# Reshaping a minibinder on the bS18 alanine N-acetyltransferase

The binder covered a stretch of β-sheet and neighboring loops on the bacterial [ribosomal protein bS18]-alanine N-acetyltransferase, a surface mixing aromatic, aliphatic and charged side chains. It was a 94-residue minibinder, and each step tested replacements in the working design, the best one so far. Every structure and binding effect described here was computed, not measured.

Target sequence: MIEILPFQSSDLEAVLDIEHQVYALPWSRASYEDLLVQDSIQMWAAKKNGRLVGYMLSQLGGDDAELHTIAVSPDMQGQGIGRMLMQHFFADAMKRRLNSLFLQVRLSNERALALYRSFGFEVVGLRKRYYSDNHEDAFVMRCSLTQD

Starting binder: QIKDVNLIAEDKNGKKRAYLFLSKAEDEDIEELINETLEDVKEFVKENGLEVDIEEFREFLREEFKKLKKLPPTPDGKSSLIVSYSEWEKVLSR

Modelled complex:
């Protein structure tokens, strides 16, 4: 049974382990520690039988939030955990009555793009040559949570 | 020479507004980025019949760039922050 729970400091080592397997430029422990003391930061853990198998981190700003990171352990991918994390993100955003959610994503990340589009994200901007490793552009995507 | 997007306009409930999309590479000069962003803001306020105190808005941008410096860098060493219109609209109403 997969549970989505608030992040706890004891989860950080497992987060870093997944981060290093999933991202080419993983965030440092120090970066996570600096972020997690800020009231604007929200972080959630996906756990299976107490084992951390995924996580997400977002930042509140005014009427909006930005999704900064979302990851699922490679051995647990393809089981809907990313979708569960996104569903929780949206439920929390609706409870807070946020207006928009934002994120940035590589043009080549077809799996992430498909997931984000299934939640109603649309491209609203392009950042040219954003990723320095291969000069890939980034989409800036937005999902509106309000109807006029 | 490719610039990051600084301002994203939208029309909501018959009112035009915008989001500031701030980003900074580790080696970029904050004051130059602020000046570039201010030029986009000046154009927005002019096009929408608004007014802005430039020095007050400059100080607002400095505070937002401080928040941005606390964010972990993206893969290419940049940090980014979306600033809601509701946060900076209040500076316009002064």
């Amino acid at each position: 049974m997969i549970e989505i729970l608030p992040f706890q400091s004891s989860d950080l080592e497992a987060v870093l382990d997944i981060e290093h397997q999933v991202y080419a430029l993983p965030w440092s422990r120090a970066s996570y520690e600096d972020l997690l003391v800020q009231d604007s930061i929200q972080m959630w853990a996906a756990k299976k039988n107490g084992r951390l198998v995924g996580y997400m981190l977002s930042q509140l700003g005014g009427d909006d939030a930005e999704l900064h990171t979302i990851a699922v352990s490679p051995d647990m991918q393809g089981q809907g955990i990313g979708r569960m994390l996104m569903q929780h993100f949206f439920a929390d955003a609706m409870k807070r009555r946020l207006n928009s959610l934002f994120l940035q994503v590589r043009l080549s990340n077809e799996r992430a793009l498909a997931l984000y589009r299934s939640f109603g994200f649309e491209v609203v901007g392009l950042r040219k040559r954003y990723y320095s490793d291969n000069h890939e552009d980034a989409f800036v995507m937005r999902c509106s949570l309000t109807q006029d | 020479q490719i610039k990051d997007v600084n301002l994203i306009a939208e029309d909501k409930n018959g009112k035009k507004r915008a989001y500031l999309f701030l980003s900074k590479a580790e080696d970029e000069d904050i004051e130059e980025l602020i000046n570039e962003t201010l030029e986009d803001v000046k154009e927005f306020v002019k096009e929408n019949g608004l007014e802005v105190d430039i020095e007050e808005f400059r100080e607002f941008l400095r505070e937002e760039f401080k928040k941005l410096k606390k964010l972990p860098p993206t893969p290419d060493g940049k940090s980014s922050l979306i600033v809601s219109y509701s946060e900076w609209e209040k500076v316009l109403s002064r």

## The binder's central strands and interface loop

Step 1 combined E10→Q, F21→Y and P73→W. In the binder's first strand, E10 grazed target N99 and R142; in the second, F21 packed against target V140; and the loop backbone at P73 hydrogen-bonded to target W27. The variant's engagement with the target likely faded. No reliable pose emerged to show which replacement was responsible, and the starting design stayed.

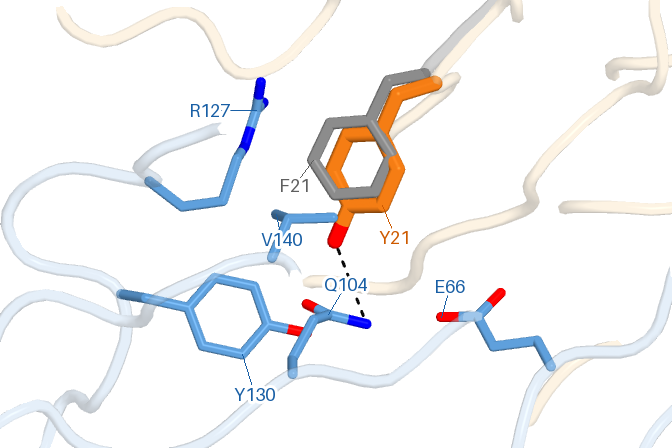
Binder F21→Y near target R127, Y130 and V140, with the old side chain gray, the new one orange and target residues blue. Only one of the repeated predictions is pictured each time, with dashes for its possible hydrogen bonds; some don't hold up in repeat predictions, and the text doesn't count them.

Step 2 made T74→R in the loop, where threonine rested against target Y130. The predicted interaction benefited, and this became the working design. Arginine kept that packing and added a salt bridge to target E66, although binder Y19 lost its hydrogen bond to target N99. A long, positive side chain probably suited this acidic spot.

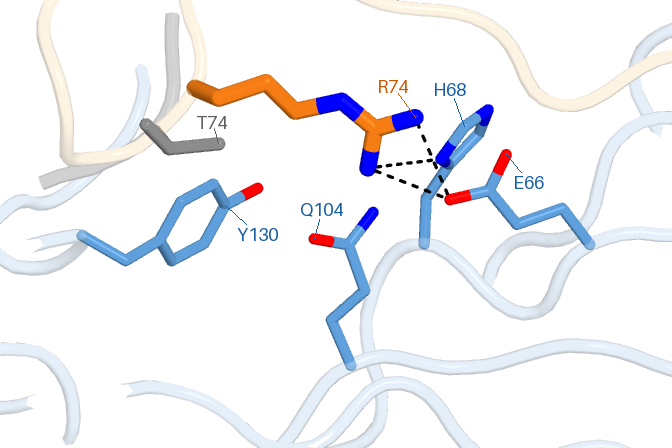
Binder T74→R with target E66, H68, Q104 and Y130.

Step 3 brought R17→Q, F21→M and S84→N. Second-strand R17 formed a salt bridge with target D63, F21 now lay against target R127, and loop residue S84 hydrogen-bonded to target D64. What followed for computed binding was impairment, so the variant was dropped. Methionine packed against R127 and V140 and asparagine kept the D64 bond, but glutamine found no stable partner. The missing charge pair may have contributed.

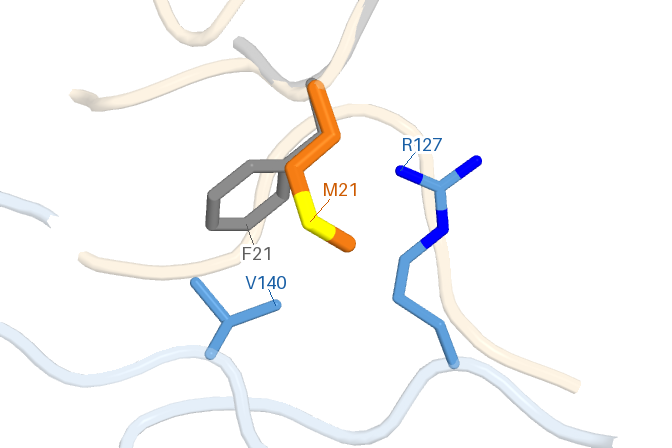
Binder F21→M with target R127 and V140.

Step 4 tried F21→L alone, again changing the ring beside target R127. The predicted effect, judged against the working design, was about neutral, and phenylalanine stayed. Leucine preserved the packing, suggesting that a ring was not essential. Binder R17 also lost its D63 bridge and neared positively charged target R142, so losing that bridge was not always costly.

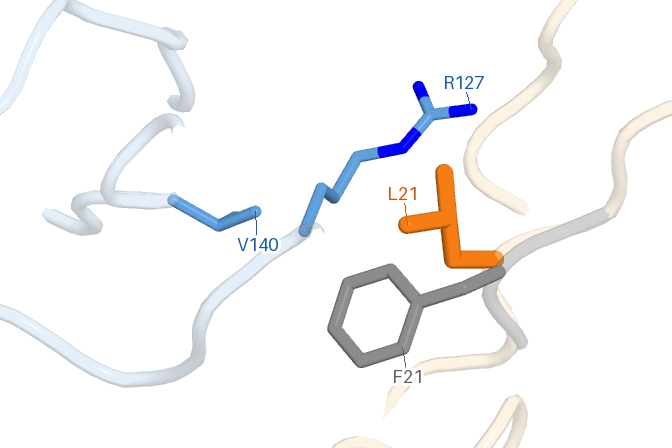
Binder F21→L with target R127 and V140.

Step 5 paired Y19→K with R74→L. Second-strand Y19 hydrogen-bonded to target S100 and packed against F102, while R74 contacted target E66 and Y130. Engagement likely fell sharply, and the pair was discarded. The model gave no dependable pose, but leucine cannot form a salt bridge and lysine lacks tyrosine's flat ring; either loss could have mattered.

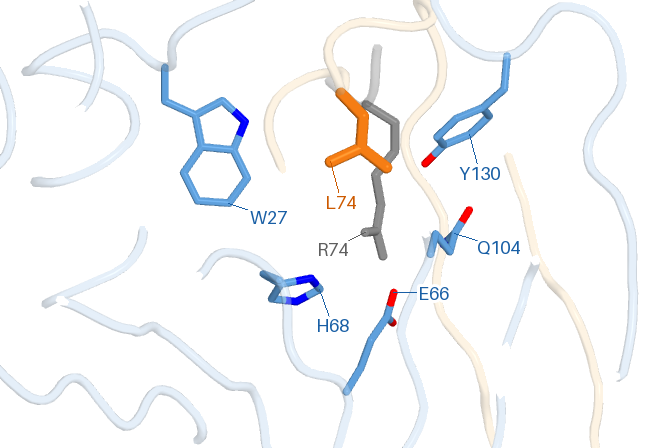
Binder R74→L, with the variant laid onto the earlier pose, near target W27, E66 and Y130.

Step 6 joined Y19→K, F21→Y and I82→T. The first two positions touched target S100, F102 and R127, and third-strand I82 packed against target E66 and F102. The modelled interaction suffered badly, leaving the working design unchanged. Again the pose was uncertain. All three replacements increased polarity, which may have weakened the packing around F102.

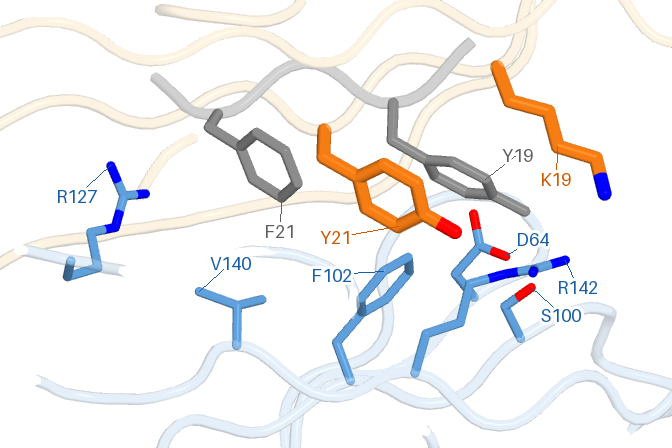
Binder F21→Y and Y19→K, with the variant laid onto the earlier pose, near target S100, F102, R127 and V140.

## The loop and its surroundings

Step 7 introduced P75→D, D76→G and I82→V. P75 touched target L25, Y130 and Y131 and bonded through its backbone to S132; D76 packed and bonded against target Y130; I82 lay on target E66 and F102. The predicted result was enhanced binding, and all three were carried forward. D75 packed against target Y23 and formed a salt bridge with R106, G76 took over the S132 backbone bonding, and V82 kept its packing while adding a backbone bond to E66. Glycine's flexibility may have helped the acid reach R106, though no replacement was tested alone.

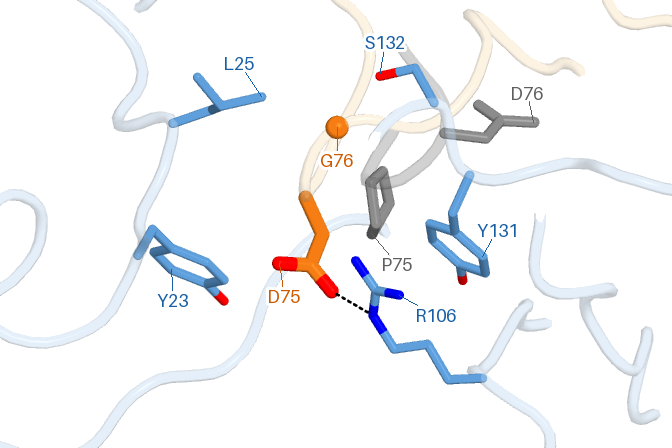
Binder P75→D and D76→G, with the old binder laid onto the new pose, beside target Y23, R106 and S132.

Step 8 made S23→E and S79→W in the second and third strands. Both serines brushed target Y130, and S23 also brushed R127. The computed effect was a large reduction in binding, and neither was kept. E23 formed a salt bridge with R127, but W79 found no lasting contact. Binder D4, I8 and E10 lost contacts with target R127, V124 and R142, respectively, perhaps outweighing the new charge pair.

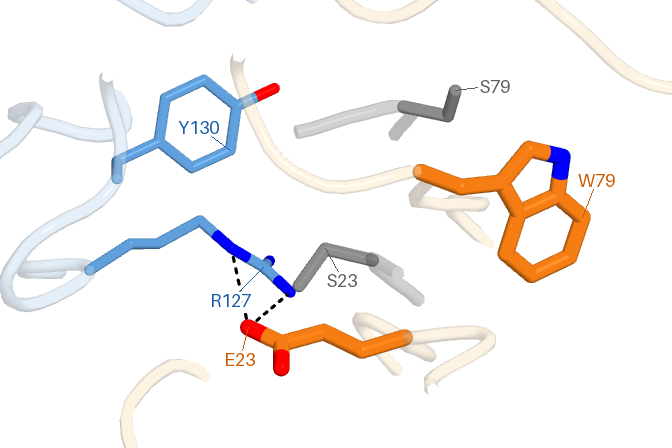
Binder S23→E and S79→W with target R127 and Y130.

Step 9 combined D4→N, P72→A and G77→W, all in loops. D4 leaned on target R127, P72 nestled against target W27, S31 and L35, and G77 skimmed target Y130 and Y131. Engagement likely weakened greatly, so the working design stood. N4 made only glancing contact, A72 retained just W27, and W77 had no stable partner. Backbone bonds from the binder loop to target R106, S132 and Y130 disappeared, suggesting a disturbed loop shape.

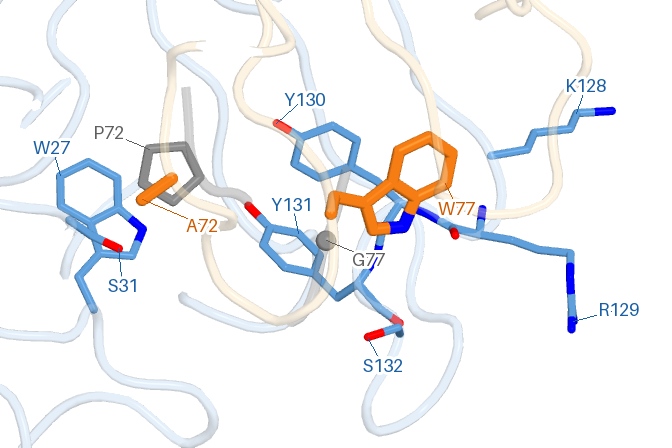
Binder P72→A and G77→W with target W27, S31, Y130 and Y131.

Step 10 tested P72→K with E87→K. P72 occupied the same W27 patch, and third-helix E87 packed against target G62 and hydrogen-bonded to its backbone. The predicted interaction suffered heavily, and the pair was set aside. K72 only grazed W27, and K87 only grazed target G61 and G62. Lysine probably replaced neither proline's compact ring nor glutamate's hydrogen bond.

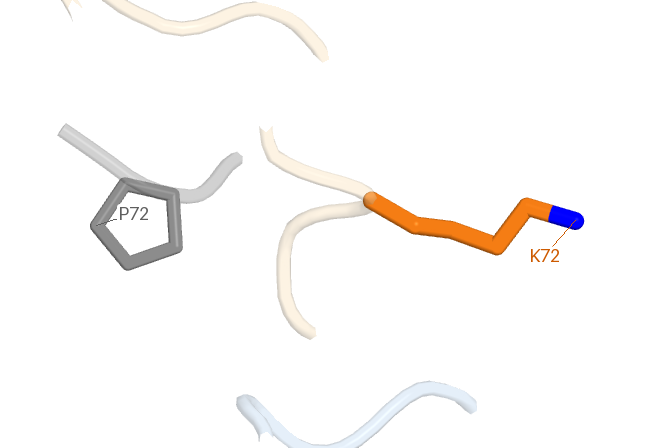
Binder P72→K, with the old binder laid onto the new pose and no target residue close enough to draw.

Step 11 made L71→I and S80→A. Loop residue L71 touched target Q59, while third-strand S80 hydrogen-bonded to target E66, Q104 and Y130. What followed was a predicted gain in binding, and both entered the working design. I71 packed against target H68, A80 against Y130, and the backbone of binder P72 bonded to target W27. Several hydrogen bonds were lost, so the contacts did not fully explain the gain; burying polar groups carries a cost that alanine may have relieved.

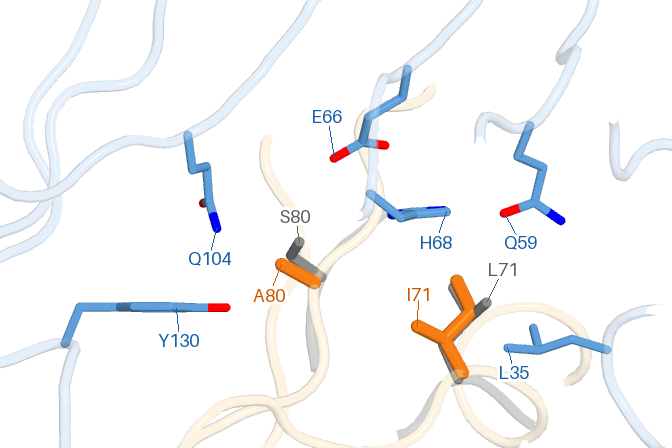
Binder S80→A and L71→I with target Q59, E66, H68 and Y130.

## The binder's N-terminal segment and helices

Step 12 paired I8→L with K42→E. First-strand I8 packed against target V124, while first-helix K42 had no consistent target contact. The modelled effect was roughly neutral, and the pair was not adopted. Leucine kept the V124 packing, as expected of a similar hydrophobic side chain, and E42 likewise had no partner.

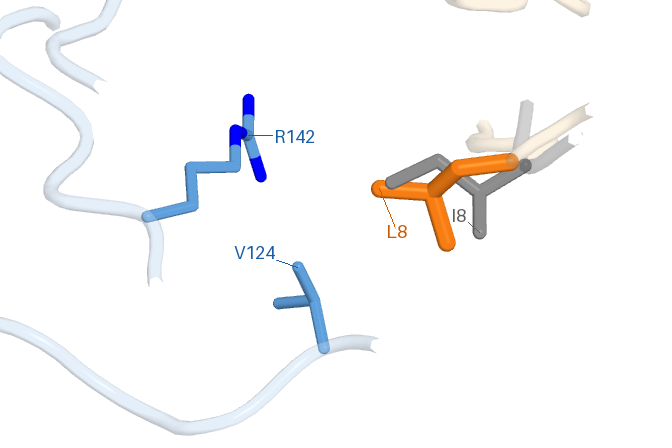
Binder I8→L with target V124 and R142.

Step 13 repeated I8→L beside target V124, now with V91→L at a third-helix position lacking stable target contact. Engagement likely intensified, and both were retained. L8 again packed against V124, and L91 still had no partner. Comparison with step 12 pointed to the accompanying helix replacements as the difference, perhaps acting through the binder's fold; the contacts offered no clear explanation.

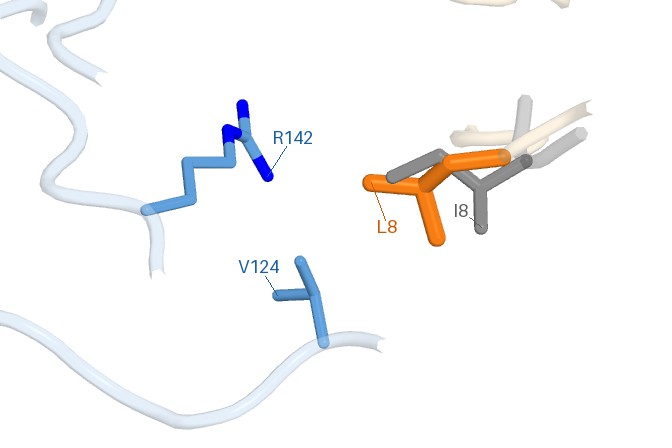
Binder I8→L, from the variant carrying V91→L, with target V124 and R142.

Step 14 introduced I2→Y and T37→Y. Near the N-terminus, I2 touched target L126, while first-helix T37 had no regular partner. The computed interaction benefited, and both joined the working design. Y2 spread across target V123, G125, L126 and F139, and Y37 hydrogen-bonded to target R127. The larger side chains probably reached uncovered surface, though their shares of the gain were not separated.

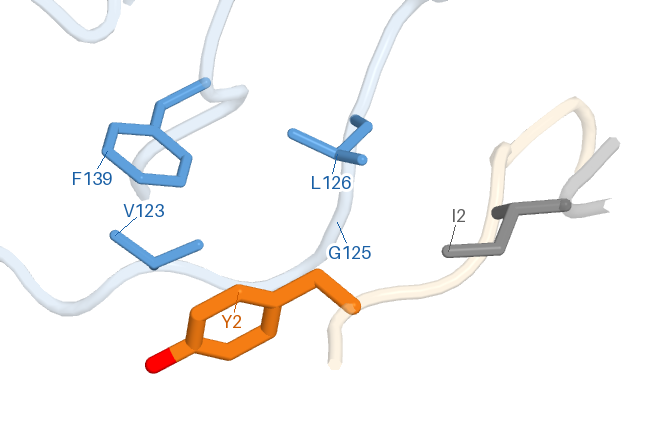
Binder I2→Y, with the old binder laid onto the new pose, against target V123, G125, L126 and F139.

## The loop beside target Y130

Step 15 tried K78→R, where lysine packed against target Y130 and bonded to it through the backbone. Essentially no net effect on binding was predicted, and lysine stayed. Arginine preserved both interactions, probably because neither needed a particular charged tip, but it approached the like charge of target R127.

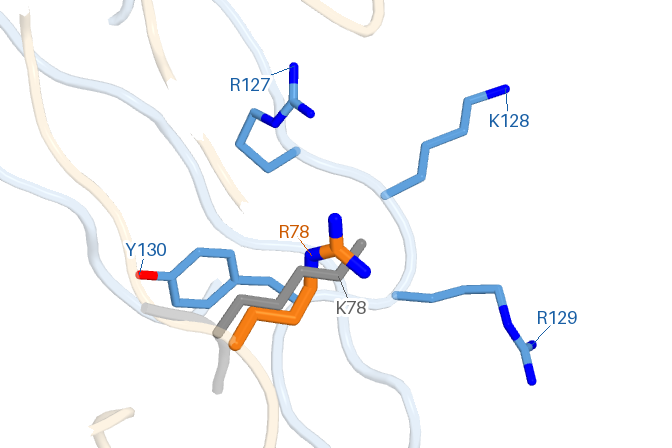
Binder K78→R with target R127, K128, R129 and Y130.

## The interface as a whole

The best design came from step 14, with a confident modelled interface and far better predicted binding than the start. It carried I2→Y, I8→L, T37→Y, L71→I, T74→R, P75→D, D76→G, S80→A, I82→V and V91→L.

Final binder: QYKDVNLLAEDKNGKKRAYLFLSKAEDEDIEELINEYLEDVKEFVKENGLEVDIEEFREFLREEFKKLKKIPPRDGGKSALVVSYSEWEKLLSR

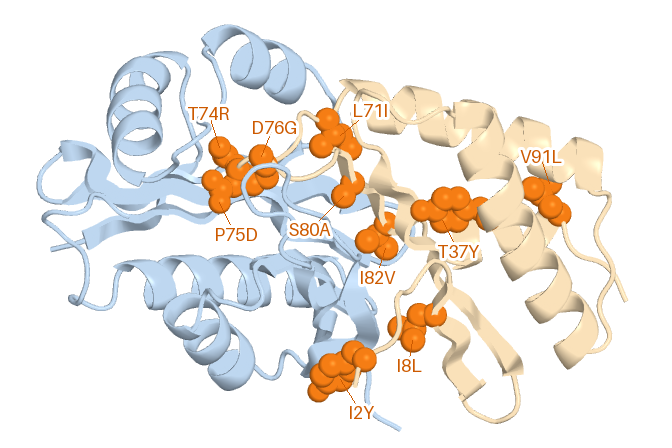
The final complex, with the target pale blue, the binder pale orange and side chains differing from the start as orange spheres.

Against the target's sheet, the predictions favored hydrophobic or aromatic binder residues: Y2 near target F139, L8 on V124, and Y19, F21 and V82 around F102. Leucine also served at position 21. Around this patch, binder E10 and R17 paired with target R142 and D63, S84 and E87 bonded near target G62, and Y37 reached target R127.

In the binder loop, the predictions favored I71 against target H68, proline at 72 against W27, an acid at 75 facing R106, and glycine at 76 beside S132, with a small alanine following at 80. Arginine suited position 74, though its modelled partner had shifted from target E66 to E19, with packing against Y23 and W27.

The predictions disfavored combinations that put lysine at binder position 19, tyrosine at 21, tryptophan at 73, 77 or 79, or that removed P72 or R74. Each was tested alongside other replacements, so these remain cautions rather than individual verdicts.